# Designing a minibinder against a Corynebacterium Cof-like hydrolase

The target was a Cof-like hydrolase from Corynebacterium.

Target sequence: MQFRLITCDMDGTLLDNAKNISDDFWPLLGRLQEQGIIFAPASGRQLETILDMFEKAPNPVSVIAENGALVYHDGEIVSLTTIDKTATMRVLDAIAEHPEVGWEVTLCRADGAFVGHTNEEFARLTAMYYHKLNVVDDVRDYVNDDVIKLALFTRGDPEEVAETVLKDATGDDLAVVVSGTQSIDVIHQDINKGIGLQELAAKVGVPLSQTLAFGDYLNDAELLAAAGTSYAMANGHPQLKAAADHIAPSNEENGVVRVLQQLLDS

Starting binder sequence: SKRVELYDELYERLKEYLEENGFIDDDGDDDSGEDVALIFELVELAFEMADKYGLDDKEEIFDAVIEAFEARRR

Folding the sequences together gives this model.
């Protein structure tokens, strides 16, 4: 094979629509690792959640976690992009001043995520996504230099509350990203999966020309642009497919495994 | 606000639907993370459909979500 580092988006890419990794992926991963090829899932998920999803891996994988803010290799965090503590506290103050929009806060640090225990139902939901989760009295007490993001839930309109409540608190210091119909991320302005790939490739001594990436949606655009060779999934966004070097079969057709198997067998 | 009130009503109605039809447990204190996630996923779907199709009537939104959920199961 011409490449030495493979990175792969999770949802809509490696995962089927039931959120499972195909059983035939694990022997393939073993073959890749035996040839010295590094495999790294790239995801918005917490590191510990991604590691649990890869528990069947024959050897440890590298990870581009938190949309590139945390890069993990060989048992260590090798790149970490954090947000400013003072700006974090300003956002928490703004949230406290506007309880009418029904906030829930997850404080995401490099060493784990933190939620308050005033809403046990939200904590149970959050535990599905954050496998290293601490339920605490007050998340403010856990703001430190290693905060990666604030993951915010609102019962209100996230576009409206981002503009009316969060914009002044974040100013130019932080990015406010509407990430779902009830979800907002407050993150570093310069993180993306492509930066994560660049950091990992540099750490392991692989030129980007020898990297391969798979993705399906617009938040993978920087990842695919950074990689030496890119595959957009057939189920993916038309704009991503137009920009990628190749089109892989859909996630439901096990497209990542099929492409990698073919490349490995060539 | 109107959006918060809509959220709360959809959440409770979808939870009730799921309980009455046996998709989640009706035990009060025993909601699993999976049960909570299902309710949340349907509320998210409701707002996605409302935005995509321009729906602003709560009954229409609820009916659309239930139809989509039941169709996926067939």
């Amino acid at each position: 094979m011409q490449f030495r580092l493979i990175t792969c988006d999770m949802d809509g890419t490696l995962l089927d629509n039931a959120k499972n990794i195909s059983d035939d992926f694990w022997p393939l991963l073993g073959r890749l690792q035996e040839q010295g090829i590094i495999f790294a899932p790239a995801s918005g998920r917490q590191l510990e959640t991604i590691l649990d999803m890869f528990e069947k891996a024959p050897n440890p994988v590298s990870v581009i976690a938190e949309n590139g803010a945390l890069v993990y290799h060989d048992g260590e965090i090798v790149s970490l992009t954090t947000i400013d503590k003072t700006a974090t506290m300003r956002v928490l103050d703004a949230i406290a001043e506007h309880p009418e929009v029904g906030w829930e806060v997850t404080l995401c640090r490099a060493d784990g995520a933190f939620v308050g225990h005033t809403n046990e139902e939200f904590a149970r939901l959050t535990a599905m996504y954050y496998h290293k989760l601490n339920v605490v009295d007050d998340v403010r007490d856990y703001v430190n230099d290693d905060v990666i993001k604030l993951a915010l839930f609102t019962r209100g309109d996230p576009e409206e509350v981002a503009e009316t409540v969060l914009k002044d608190a974040t100013g130019d210091d932080l990015a406010v990203v509407v990430s779902g119909t009830q979800s907002i991320d407050v993150i570093h302005q310069d993180i993306n999966k492509g930066i994560g790939l660049q950091e990992l490739a540099a750490k392991v001594g692989v030129p980007l020309s020898q990297t391969l990436a798979f993705g399906d949606y617009l938040n993978d655009a920087e990842l695919l642009a950074a990689a030496g060779t890119s595959y957009a999934m057939a189920n993916g966004h038309p704009q991503l497919k137009a920009a990628a070097d190749h089109i892989a079969p859909s996630n439901e057709e096990n497209g990542v495994v099929r492409v990698l198997q073919q490349l490995l067998d060539s | 606000s109107k959006r918060v009130e809509l959220y709360d009503e959809l959440y409770e109605r979808l939870k009730e639907y799921l309980e009455e039809n046996g998709f989640i447990d009706d035990d009060g204190d025993d909601d699993s993370g999976e049960d909570v996630a299902l309710i949340f996923e349907l509320v998210e779907l409701a707002f996605e459909m409302a935005d995509k199709y321009g729906l602003d009537d709560k009954e229409e939104i609820f009916d659309a979500v239930i139809e989509a959920f039941e169709a996926r199961r067939r």

All structures and binding effects described here were predicted by computation, and none was measured.

## Trial 1: E34Q + V36F

With E34Q + V36F, the modelled interaction became much weaker than in the starting design. Both swaps fell in the binder's second helix, where E34 had rested against the target's M128 and V36 against its E121 and L125. The variant could not be placed reliably, so its contacts were unknown. A phenyl ring may have been too bulky for the space valine occupied, but the loss of charge at 34 could also have mattered.

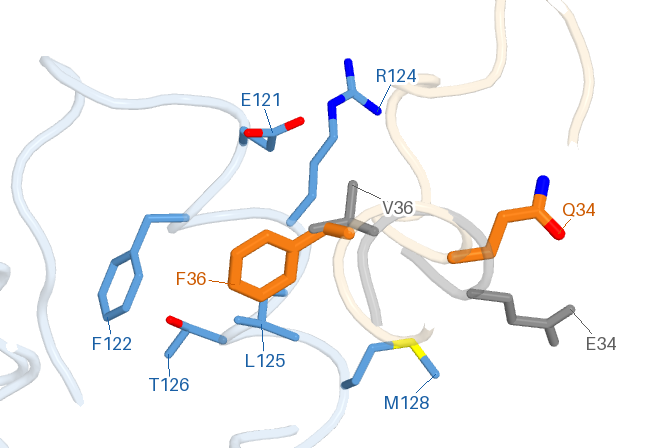
V36F and E34Q, laid onto the earlier pose near target E121, L125 and M128, with old side chains gray, new ones orange and target residues blue. Dashes in these pictures mark polar contacts in a single prediction; some don't hold up in repeat predictions, and the text doesn't count them.

## Trial 2: R3M + V4K + F47V

R3M + V4K + F47V also weakened the modelled interaction sharply. In the binder's first helix, R3 had lain against target G156 and D157 and hydrogen-bonded to Q182 and the backbone of T181. V4 had touched target V101 and R155, while F47, in the second helix, had covered T181 and Q182. No dependable pose emerged. Methionine cannot reproduce arginine's hydrogen bonds, and a lysine near R155 would bring positive charges together, so either was a plausible cause.

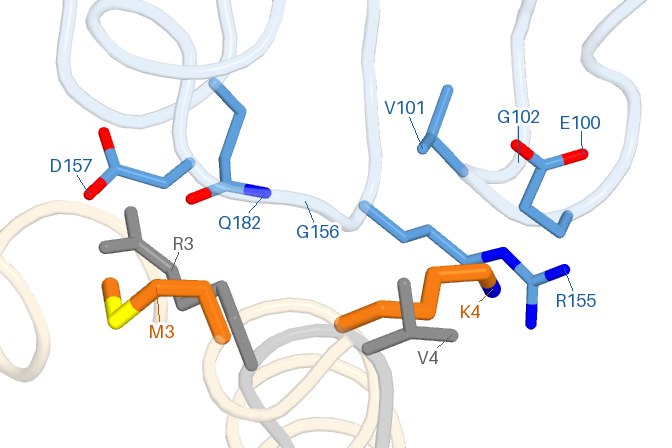
R3M and V4K, laid onto the earlier pose beside target V101, R155, D157 and Q182.

## Trial 3: V36Y + F47H + E48S

The modelled interaction was weaker with V36Y + F47H + E48S. These second-helix swaps put another ring where valine had met target E121 and L125, and changed two residues that had leaned on target T181. The variant's placement was uncertain. Crowding at 36 or a poorer nonpolar surface at 47 and 48 might have been responsible.

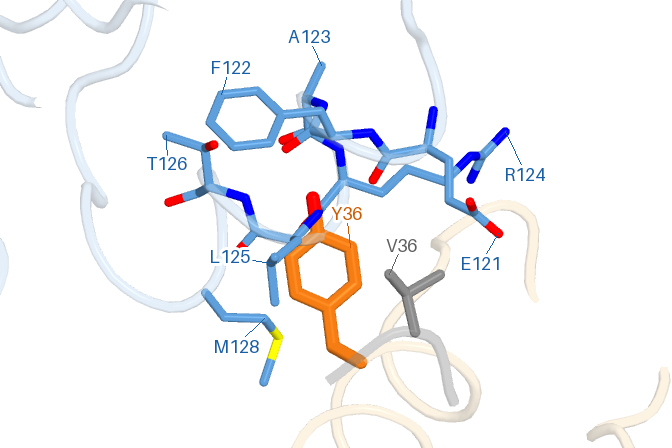
V36Y, laid onto the earlier pose near target E121, R124 and L125.

## Trial 4: R3Q + Y7Q + E34M

R3Q + Y7Q + E34M produced a much weaker modelled interaction. The binder's Y7, one helical turn from R3, had nestled against target F153, R155 and Q182. Glutamine offered neither that broad aromatic face nor, at position 3, arginine's charge and reach. Without a trustworthy pose, those losses could not be separated from the change beside target M128 at position 34.

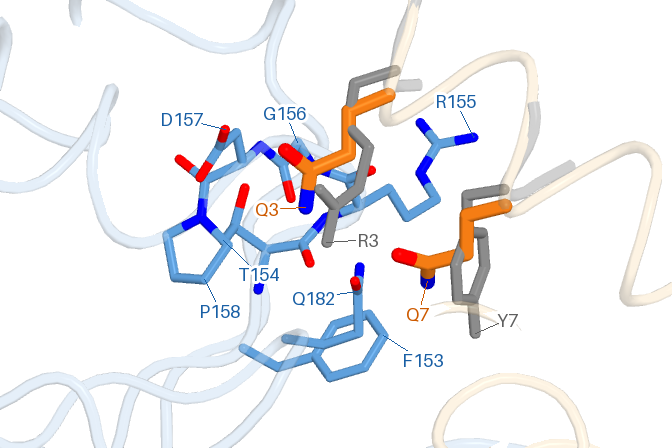
R3Q and Y7Q, laid onto the earlier pose near target F153, R155, D157 and Q182.

## Trial 5: D29Y + E41D + E48S

After D29Y + E41D + E48S, the modelled interaction weakened. The binder's loop residue D29 had made no lasting contact, E41 had only grazed target Y129, and E48 had rested on target T181. Shortening 48 may have removed useful surface, but the new pose was unresolved and the old contacts explained little.

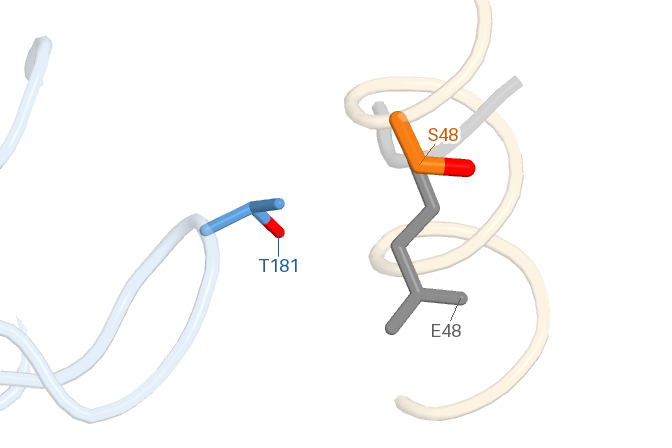
E48S beside target T181.

## Trial 6: G33D + V36I

G33D + V36I made the modelled interaction much stronger. Near the start of the binder's second helix, G33 had merely brushed target R124 and M128, whereas aspartate formed a salt bridge with R124. Isoleucine at 36 kept valine's contact with target E121 and exchanged L125 for R124. Elsewhere, the binder's Y11 stopped leaning on E121.

The pair thus engaged R124 through both charge and packing, which probably explained the gain, although neither swap was tested alone. One extra carbon at 36 seemed to fit where a ring perhaps had not. Both swaps were carried forward in the best design so far.

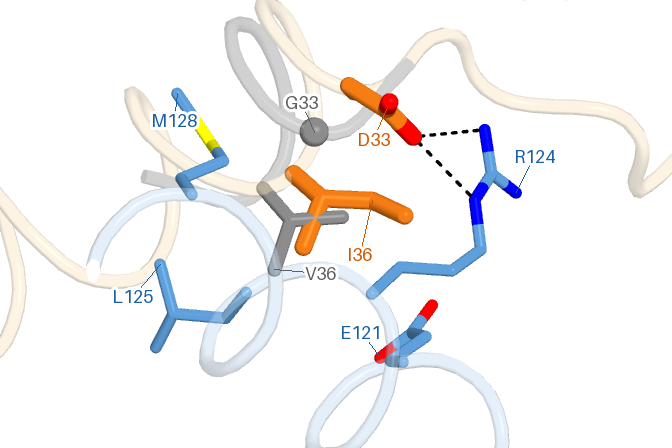
V36I and G33D with target E121, R124, L125 and M128.

## Trial 7: K15R + D31Y + A68E

Adding K15R + D31Y + A68E strengthened the modelled interaction. In the binder's loop, D31 had held a negative charge close to target E121. Tyrosine removed that pairing and kept the backbone hydrogen bond to target R124. The first-helix K15 had formed a salt bridge with E121, which arginine did not maintain in this model, and position 68, in the third helix, made no consistent contact before or after. Relief of repulsion was a reasonable explanation, though an unproven one. All three swaps were kept.

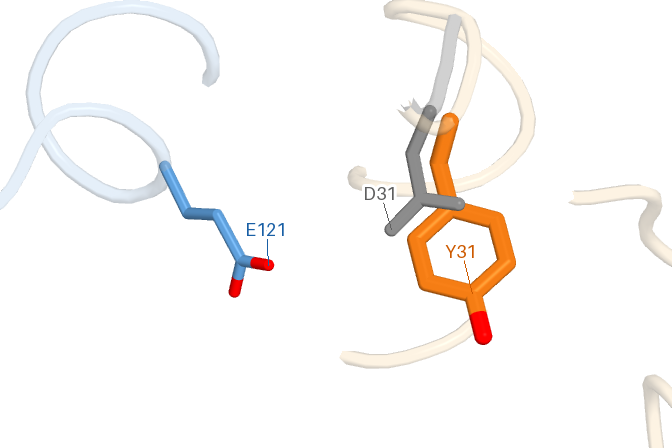
D31Y beside target E121.

## Trial 8: V4A + D33E + F47D

V4A + D33E + F47D left the modelled interaction far weaker than in the best design so far, with no reliable placement. Alanine trimmed the side chain that had met target V101 and R155, and aspartate replaced the ring against target T181 with a small charged group. Glutamate at 33 preserved the charge but might have shifted the salt bridge to target R124. Any of these could have contributed.

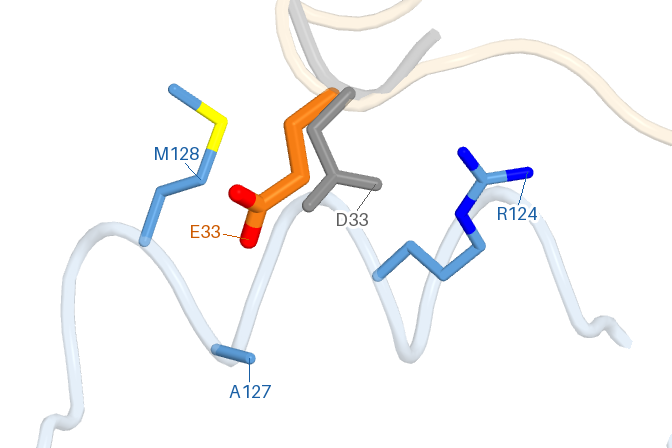
D33E, laid onto the earlier pose near target R124 and M128.

## Trial 9: R3Q + Y7E + E44Q

The modelled interaction fell steeply with R3Q + Y7E + E44Q. In the best design so far, R3 had a salt bridge to target D157 as well as its hydrogen bonds, and E44, in the second helix, touched target T181. The variant had no well-defined pose. Glutamate at 7 might in principle have paired with target R155, but the result suggested that this could not make up for losing the ring and the arginine together.

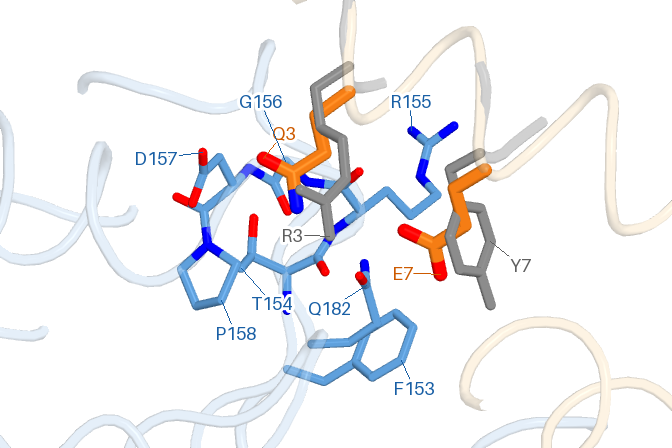
R3Q and Y7E, laid onto the earlier pose near target F153, R155, D157 and Q182.

## Trial 10: Y11E + D25A + S32T

Y11E + D25A + S32T gave a stronger modelled interaction. The first-helix Y11 had hydrogen-bonded to target E121, and glutamate instead placed a like charge beside it, which would ordinarily be unfavorable. In the binder's loop, position 25 still had no regular partner and position 32 still only skimmed target R124.

The contacts gained lay elsewhere: the binder's R15 formed a salt bridge with E121, and its F40 reached target F122. A small rearrangement may have outweighed the repulsion, but the swapped residues' own contacts did not explain the gain. All three swaps joined the best design so far.

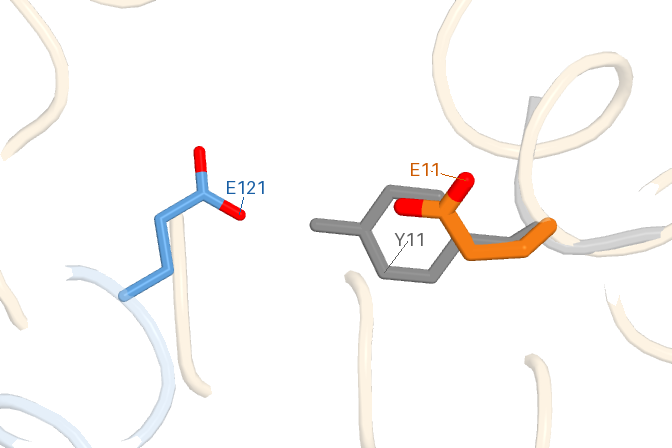
Y11E beside target E121.

## Trial 11: V4T + Y31A + I36F

With V4T + Y31A + I36F, the modelled interaction weakened greatly. Threonine still touched target V101 and R155, though it put a hydroxyl where valine had a methyl. Alanine kept the backbone hydrogen bond to target R124 but lost the contact that Y31 had by then made with target E121. Phenylalanine at 36 met E121 and R124, as isoleucine had.

The binder's F47 gained target Q182, while its F40 lost F122. With so many partners retained, the quality of the fit may have mattered more than their identity, consistent with the earlier rings at 36.

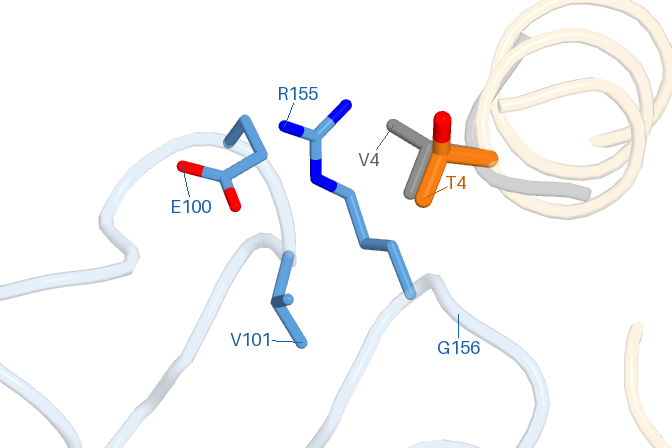
V4T among target E100, V101, R155 and G156.

## Trial 12: R3Y + D8W + F47Y

R3Y + D8W + F47Y led to a far weaker modelled interaction. The first-helix D8 had lain along target R155 and formed a salt bridge with it. Tryptophan removed that charge, tyrosine replaced the arginine bonded to target T181 and Q182, and the ring at 47 acquired a hydroxyl. The pose was too uncertain to tell whether added bulk or lost polar contacts mattered more.

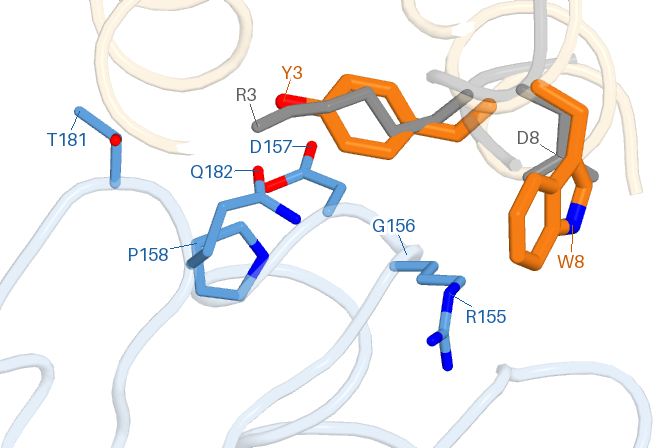
R3Y and D8W near target R155, D157, T181 and Q182.

## Trial 13: D8N + E44N + F47L

D8N + E44N + F47L left the modelled interaction essentially unchanged. Asparagine at 8 gave up the salt bridge and only grazed target R155. Position 44 lightly touched target Q182 as well as T181, and leucine at 47 rested on Q182 instead of T181. The binder's F40 gained target E121, while its R3 lost the hydrogen bond to Q182.

Unless gains masked losses, neither the charge at 8 nor the ring at 47 was essential. The swaps were not carried forward.

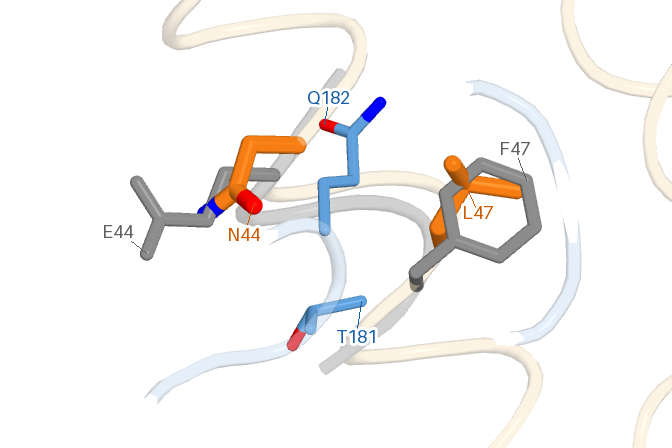
F47L and E44N beside target T181 and Q182.

## Trial 14: R3K + V4L + Y7I

A much weaker modelled interaction followed R3K + V4L + Y7I, and the variant could not be positioned with confidence. Lysine kept the charge near target D157 but lacked arginine's spread of hydrogen-bond donors. Leucine changed the shape facing target V101 and R155, and isoleucine removed the ring beside target F153. This end of the first helix appeared to need particular shapes, beyond charge or hydrophobicity alone.

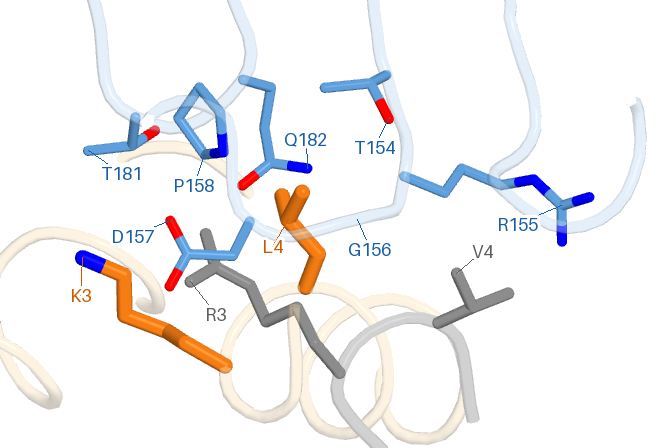
R3K and V4L, laid onto the earlier pose near target R155, D157, T181 and Q182.

## Trial 15: R3H + R15F + Y31R

The modelled interaction grew weaker with R3H + R15F + Y31R. Histidine stayed against target G156 and D157 and hydrogen-bonded to the G156 backbone, but lost arginine's bonds to T181 and Q182. Phenylalanine at 15 lost the salt bridge to target E121. Arginine at 31 made its own bridge to E121 and retained tyrosine's contacts.

The binder's E11 was no longer close to E121, and its F40 lost target F122. The improved charge pairing around 11 and 31 apparently did not offset the losses. The swaps were dropped.

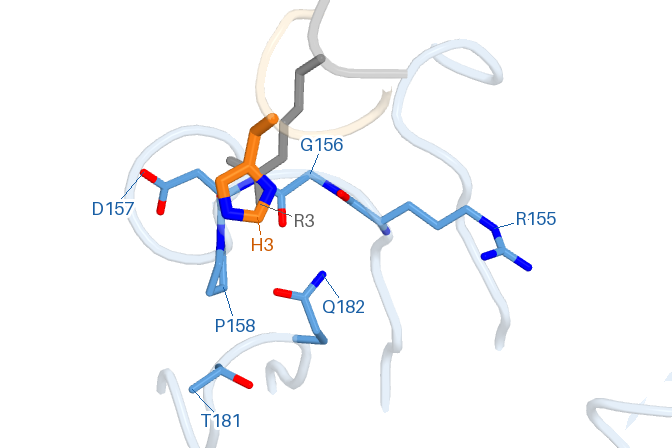
R3H near target G156, D157, T181 and Q182.

## The final design

The best design overall came from trial 10 and carried Y11E + K15R + D25A + D31Y + S32T + G33D + V36I + A68E. Its modelled interaction was much stronger than the starting design's, and its interface was predicted with confidence.

Final binder sequence: SKRVELYDELEERLREYLEENGFIADDGDDYTDEDIALIFELVELAFEMADKYGLDDKEEIFDAVIEEFEARRR

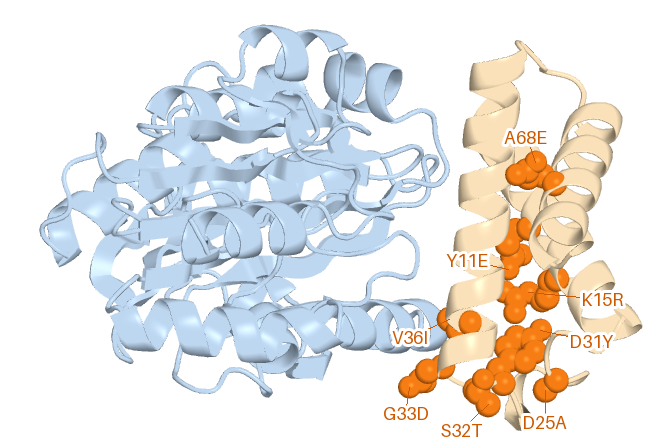
The final complex, with the target pale blue, the binder pale orange and side chains that differ from the start as orange spheres.

## What the predictions favor for this target

Against the target's F153, R155 to D157, T181 and Q182, the predictions favored arginine at binder position 3 for hydrogen bonding, compact nonpolar valine at 4 and tyrosine's ring at 7. Every variant that changed one of these had a weaker modelled interaction, although always with other swaps present. Position 8 accepted aspartate or asparagine beside R155, and 47 accepted phenylalanine or leucine.

Along the target helix from E121 to M128, they favored aspartate at binder position 33 to pair with R124, isoleucine at 36, tyrosine at 31 and arginine at 15 to pair with E121. The binder's A37 against M128 and F40 against F122, L125 and F153 completed that surface, though neither was varied.

The predictions argued against rings at 36, against small or polar replacements at 47, and against disturbing positions 3, 4 and 7. Negative charge near E121 depended on context: one gain came as it was removed at 31, and another as it was introduced at 11.